How does a nanobody grip a site that mixes exposed strand backbone, greasy side chains and charges of both signs? That is the problem posed by this endonuclease from Thermoplasmata, where polar groups taken out of water need new partners. Every effect below comes from computer-predicted structures and their ratings, and none has been confirmed by experiment.

Target: MKGTYILLMFLNLDKSIRIGKLGDMQFRNGWYVYIGSALNSLEGRIKRHLRSEKNHHWHIDFFSDHAKIKNVFFKEGTVKEECNVAHSFLESFDMVPNFGCSDCSCKSHLYVGEKTSFESIIENLQFEEFLQ

Starting nanobody: QVQLQESGGGLVQAGGSLRLSCAASGRTDSILYMGWFRQAPGKEREFVATVSWSDGSTVYADFVKGRFTLSRDNAKNMVYLQMNSLKPEDTAVYYCGAQDLYGKTRIEKSYDYWGQGTQVTVSS

Backbone model:
């Protein structure tokens, strides 16, 4: 199953986090959304993010050591949907620059906002909640 | 760690223009966003505009409607707010703010460093 997923995350304290090659980045406590895709298995990729122990491969792996994943959403689709979804978030929310963008033209895949505002756009984009 | 100093406020007739400046000093290498808020008597501080230090992108409040332009000079650690077509409702104390953590750029709570403010008065 291919498609796009969204991690709704909460950082409970201001944190300095080393994000791979981006270096030390300073994050305000609050709500974040990460937008990713899977070419082979949405379920497998989502379950990997939910594991407490994993090798750090993507920027999100470093961030998720500190920010708790509260909800996961997904939508089946094609490979170009990820950046289209990211553009929709860029229009309404503040970005963390260059996060998760090593292989695309998007400005960021990590956004800062309010929980209810995130939930509204996720619903409007017709994402389904991943239960478990 | 970061000090901010505003200048350029004053009295102007409706329809006129003012240019506000904000100079940053101290640990300026930590700045992620720098921008302007304003506070009219009896009201909360409200967002006006901000600029990202990394890529120069700007965000404006809806009430600006192209009347205000935010620019930056990274070499001097300065931001400028060019305010055109001023209206009496633009009368406020204008505050420069800086943000050294990633967070929401349009809310007061995300800015940890503030200047003393500069008064802008627009007479009818």
């Amino acid at each position: 199953m291919k498609g796009t997923y969204i991690l709704l995350m909460f950082l409970n304290l201001d944190k300095s986090i080393r994000i791979g090659k981006l270096g030390d980045m300073q994050f305000r406590n609050g709500w974040y959304v990460y937008i990713g895709s899977a070419l082979n298995s949405l379920e497998g990729r989502i379950k990997r993010h939910l594991r407490s122990e994993k090798n750090h491969h993507w920027h999100i792996d470093f961030f998720s050591d500190h920010a708790k994943i509260k909800n996961v959403f997904f939508k089946e689709g094609t490979v170009k949907e990820e950046c289209n979804v990211a553009h929709s978030f860029l229009e309404s929310f503040d970005m963390v620059p260059n996060f998760g963008c090593s292989d695309c033209s998007c400005k960021s895949h990590l956004y800062v906002g309010e929980k209810t505002s995130f939930e509204s756009i996720i619903e409007n984009l017709q994402f389904e909640e991943f239960l478990q | 760690q970061v000090q901010l100093q505003e200048s350029g406020g004053g009295l102007v007739q409706a329809g006129g223009s003012l240019r506000l400046s904000c100079a940053a000093s101290g640990r300026t290498d930590s700045i992620l966003y720098m921008g302007w808020f304003r506070q009219a008597p009896g009201k909360e501080r409200e967002f006006v505009a901000t600029v990202s230090w990394s890529d120069g992108s700007t965000v404006y409040a809806d009430f600006v409607k192209g009347r205000f332009t935010l620019s930056r000079d990274n070499a001097k650690n300065m931001v400028y707010l060019q305010m055109n077509s001023l209206k009496p409702e633009d009368t406020a104390v204008y505050y420069c703010g800086a943000q050294d953590l990633y967070g929401k750029t349009r809310i007061e709570k995300s800015y940890d460093y503030w200047g003393q403010g500069t008064q802008v008065t627009v007479s009818s």

Numbering runs sequentially along each chain, not by an antibody scheme. Swaps are always in the binder, and the baseline is the best design so far. The starting design docks mainly through CDR3.

## Candidate 1: position 33

The swap p.Tyr33Trp replaces a CDR1 residue that only grazes target Met95 and Pro97. The variant is predicted to bind far more weakly, and the model cannot place it reliably. Such light contacts do not explain this, though the larger ring may disturb neighbouring loops.

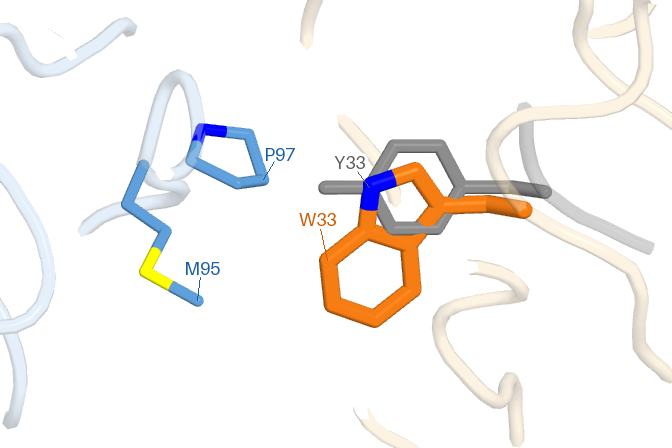
The p.Tyr33Trp swap near target Met95 and Pro97, with the old side chain gray, the new one orange and target residues blue. Dashes in these pictures mark polar contacts in a single prediction; the description keeps to bonds found in a majority of the models.

## Candidate 2: position 110

In CDR3, Ser110 makes a backbone hydrogen bond to target Arg28. With p.Ser110Glu, the nanobody is predicted to bind more tightly. Glutamate keeps that bond, lies against the arginine and forms a salt bridge with it, probably supplying reach and charge that serine lacks. This becomes the baseline.

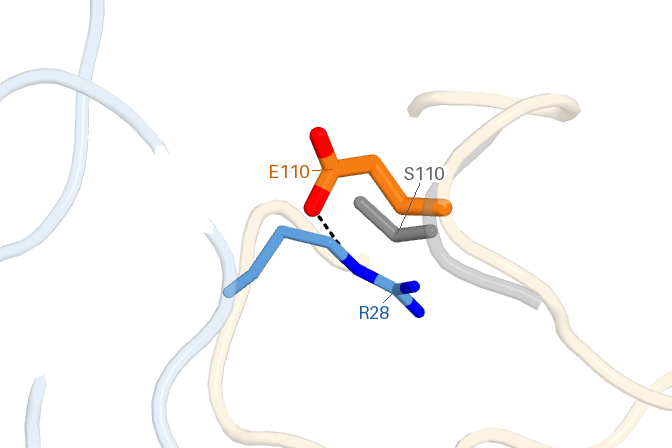
The p.Ser110Glu swap beside target Arg28.

## Candidate 3: position 112

Binder Asp112 also forms a salt bridge with target Arg28, and p.Asp112Glu lengthens it by a methylene. Predicted binding is weaker. The bridge survives, so the contacts offer no explanation; the shorter acid may simply hold its charge in place better.

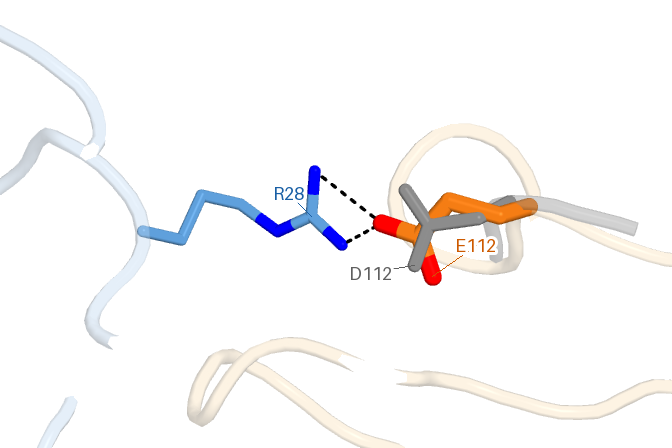
The p.Asp112Glu swap with target Arg28.

## Candidate 4: position 110

Next, p.Glu110Trp puts an indole in place of the acid paired with target Arg28. The result is predicted to bind much more weakly, with no dependable docking arrangement. Tryptophan can stack on arginine, but here the lost charge, the added bulk or both seem to outweigh that.

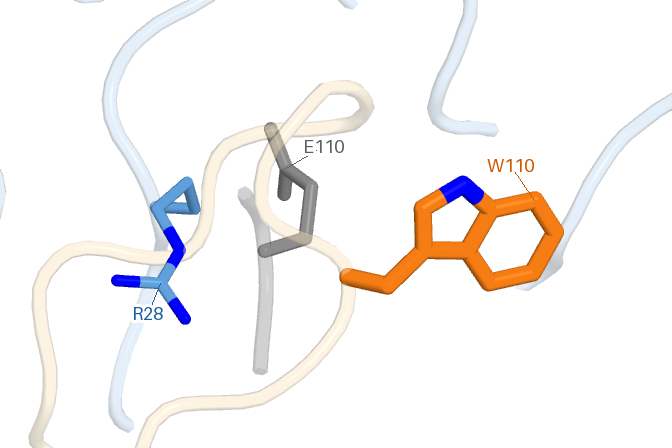
The p.Glu110Trp variant laid onto the earlier design's pose, with target Arg28.

## Candidate 5: position 102

The swap p.Tyr102Ile alters a CDR3 residue that rests on target Met25, Val96 and Pro97 and pairs backbone to backbone with Gln26 and Arg28. It is predicted to bind more weakly. Isoleucine keeps the pairing and touches target Met25, Gln26, Phe27 and Val96, but Pro97 drops out, and binder Leu101 loses target Phe27. A short, branched chain probably cannot cover this patch as a ring does.

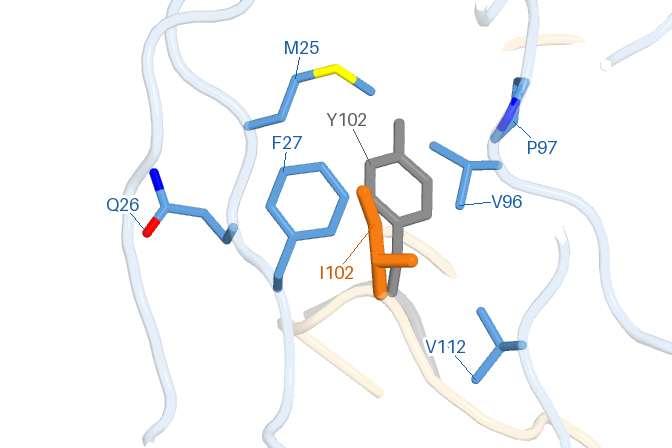
The p.Tyr102Ile swap among target Met25, Gln26, Phe27, Val96, Pro97 and Val112.

## Candidate 6: position 101

Binder Leu101, in CDR3, nestles against target Asp14, Gln26, Phe27 and Arg28. After p.Leu101Asn, the model predicts far weaker binding and settles on no trustworthy complex. Asparagine is similar in size but polar, and likely a poor match for the phenyl ring and the carbon portions of the surrounding side chains.

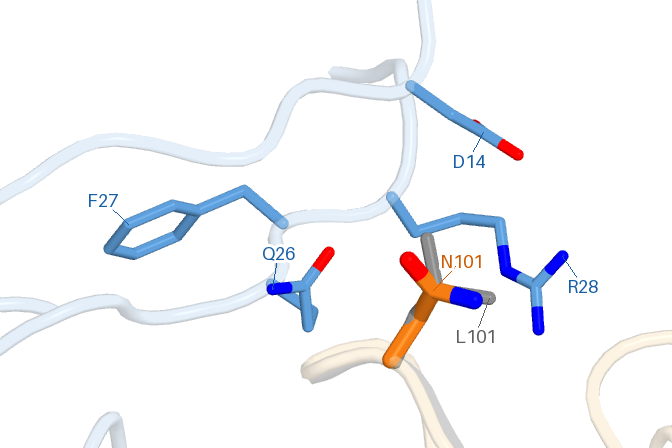
The p.Leu101Asn swap with target Asp14, Gln26, Phe27 and Arg28.

## Candidate 7: position 33

In this baseline, binder Tyr33 just brushes target Met95, and p.Tyr33Arg makes it flexible and cationic. The candidate is predicted to bind far more weakly, and its placement is uncertain. Taken with the tryptophan result, this suggests that tyrosine has a shaping role that its target contacts do not reveal.

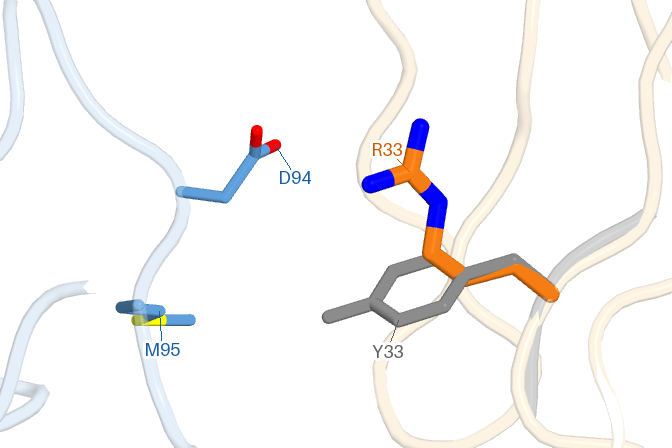
The p.Tyr33Arg variant superimposed on the earlier design's pose, near target Asp94 and Met95.

## Candidate 8: position 100

The swap p.Asp100Gly removes a CDR3 side chain at a position in marginal contact with target Gln26. Predicted binding is about the same. Glycine keeps that faint contact, so the aspartate seems to add little overall. The baseline is unchanged.

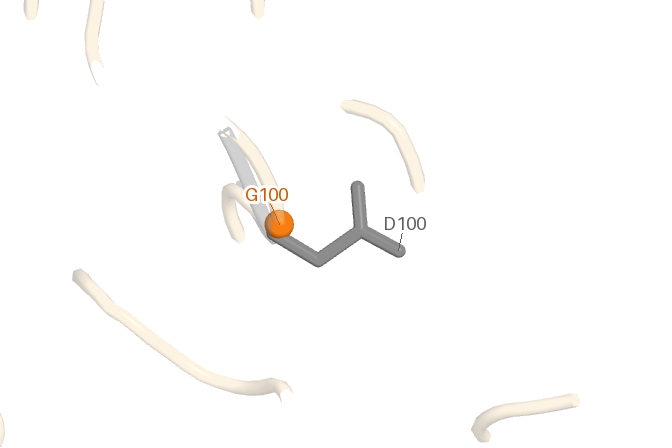
The p.Asp100Gly swap, with no target residue close enough to draw.

## Candidate 9: position 103

Gly103 of CDR3 skims target Arg28, Asp94 and Val112. Introducing p.Gly103Asp gives a design predicted to bind much more weakly, without a credible docked structure. There may be no room for a side chain, the acid may repel target Asp94, or the loop may need backbone angles that favor glycine.

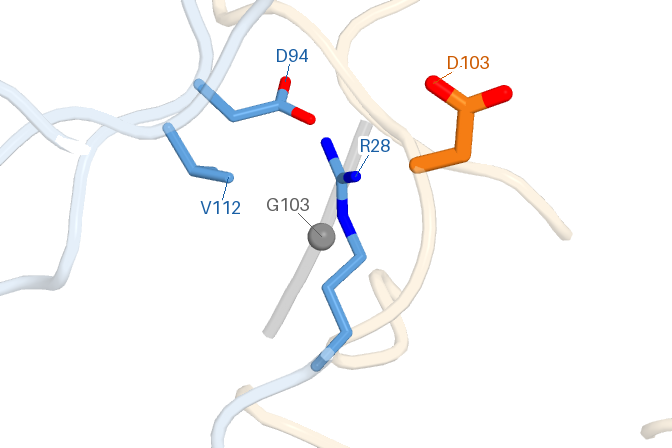
The p.Gly103Asp swap near target Arg28, Asp94 and Val112.

## Candidate 10: position 101

With p.Leu101Trp, a large aromatic replaces the leucine lying on target Asp14, Gln26, Phe27 and Arg28. The prediction is weaker binding. Tryptophan keeps those partners and adds target Lys15. Binder Asp100 gains a backbone hydrogen bond to target Gln26 and binder Tyr102 reaches Phe27, but binder Glu110 no longer lies against Arg28. The bulk probably shifts the loop at a cost that the extra contacts do not repay.

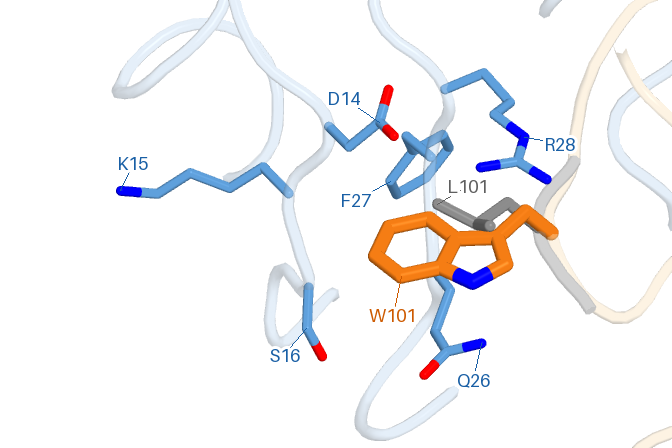
The p.Leu101Trp swap amid target Asp14, Lys15, Ser16, Gln26, Phe27 and Arg28.

## Candidate 11: position 100

The swap p.Asp100Leu makes a hydrophobe of the binder residue at the fringe of target Gln26. This candidate is predicted to bind more tightly and becomes the baseline. Leucine itself still hardly meets the target, but binder Tyr102 regains a backbone hydrogen bond to target Tyr32 seen in the starting design. Since removing the charge with glycine changes little, leucine may help by steadying the loop.

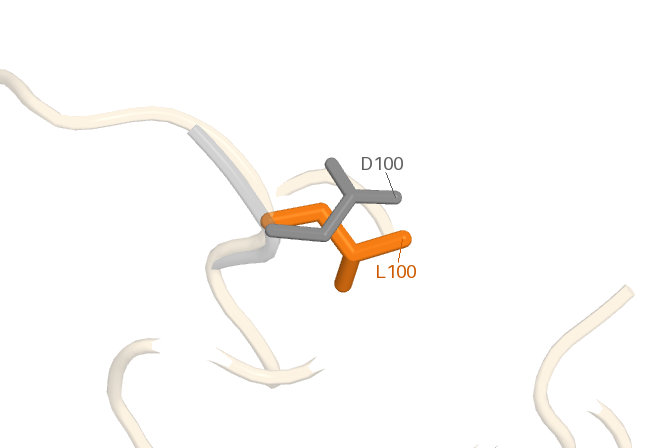
The p.Asp100Leu swap, with no target residue near enough to show.

## Candidate 12: position 102

Binder Tyr102 now covers target Met25, Val96 and Pro97, with backbone bonds involving Gln26, Arg28 and Tyr32. The p.Tyr102Arg variant is predicted to bind more weakly. Arginine retains the backbone pairing and touches target Gln26, Phe27 and Pro97, but loses Met25, Val96 and the Tyr32 bond. A flexible, charged chain is probably an inferior cover for this nonpolar patch.

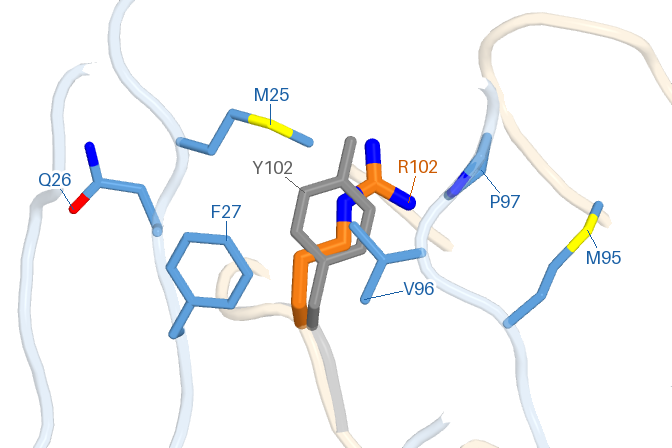
The p.Tyr102Arg swap with target Met25, Gln26, Phe27, Met95, Val96 and Pro97.

## Candidate 13: position 104

The swap p.Lys104Asn changes a CDR3 lysine that lies along target Gly113 and forms a salt bridge with Glu114. Predicted binding falls sharply. Asparagine makes only glancing contact with target Asp94, Val112, Gly113 and Glu114, apparently lacking the length and charge to hold this acidic edge.

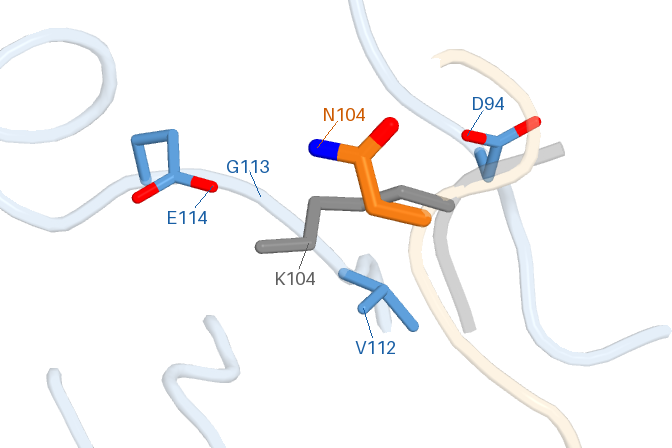
The p.Lys104Asn swap near target Asp94, Val112, Gly113 and Glu114.

## Candidate 14: position 112

Here p.Asp112Tyr exchanges an acid bridged to target Arg28 for an aromatic ring. The design is predicted to bind more weakly. Tyrosine finds no lasting partner, and binder Glu110 loses its backbone bond to Arg28, although binder Lys104 gains packing against target Glu114. The aspartate may help organize the contacts around the arginine.

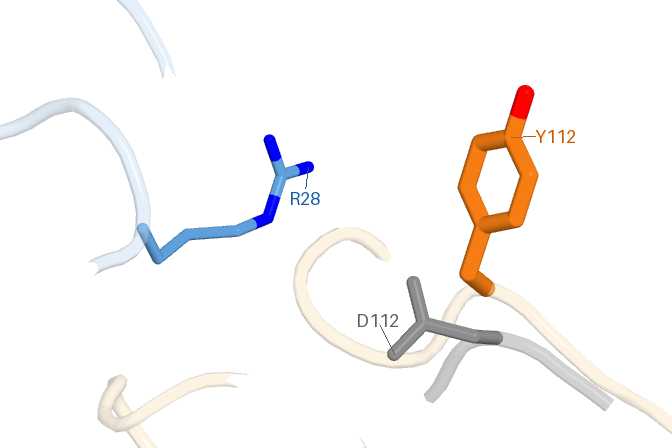
The p.Asp112Tyr swap beside target Arg28.

## Candidate 15: position 102

The swap p.Tyr102Met puts a flexible hydrophobe where the ring meets target Met25, Val96 and Pro97. It is predicted to bind far more weakly. Like arginine, methionine keeps the backbone pairing and touches target Gln26, Phe27 and Pro97 while losing Met25, Val96 and the Tyr32 bond. The contacts do not explain why its drop is larger, but all three replacements suggest that tyrosine's shape matters beyond greasiness.

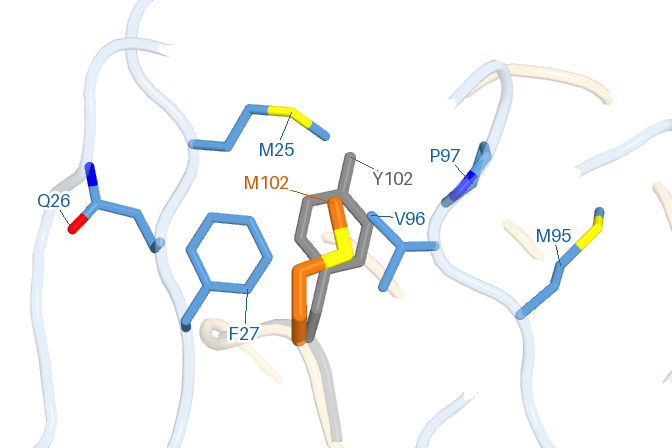
The p.Tyr102Met swap among target Met25, Gln26, Phe27, Met95, Val96 and Pro97.

## What the target wants

The best design, from candidate 11, carries p.Ser110Glu and p.Asp100Leu. It is predicted to bind far more tightly than the start, with a confidently modelled interface.

Final nanobody: QVQLQESGGGLVQAGGSLRLSCAASGRTDSILYMGWFRQAPGKEREFVATVSWSDGSTVYADFVKGRFTLSRDNAKNMVYLQMNSLKPEDTAVYYCGAQLLYGKTRIEKEYDYWGQGTQVTVSS

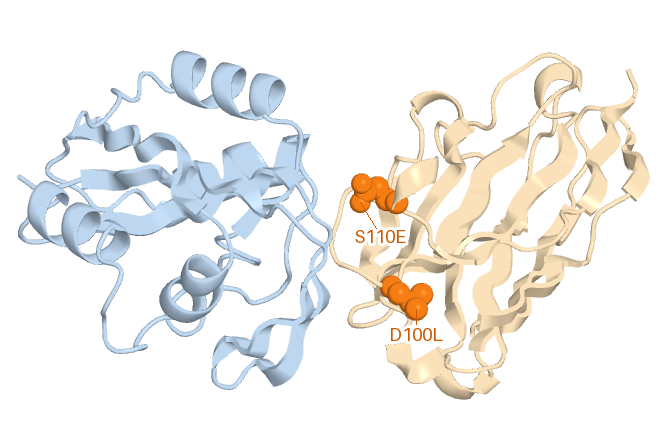
The whole final complex, with the target pale blue, the binder pale orange and side chains that differ from the start as orange spheres.

The predictions favor a CDR3 with a nonpolar centre and matched charges around it. Binder position 101 suits a medium-sized hydrophobe, leucine, against target Phe27. Position 102 suits tyrosine, covering target Met25, Val96 and Pro97 while its backbone pairs with Gln26 and Arg28.

Target Arg28 is best served by acids, glutamate at binder position 110 and aspartate at 112, while target Glu114 favors the long, positive binder Lys104. Binder Thr105 hydrogen-bonds to target Asp94, though no swap tests it.

Lightly contacting positions matter too: the predictions favor leucine at binder position 100 and keeping Tyr33 and Gly103. They argue against a polar or oversized residue at 101, losing the ring at 102, an acid at 103, and trading salt bridges for aromatic bulk.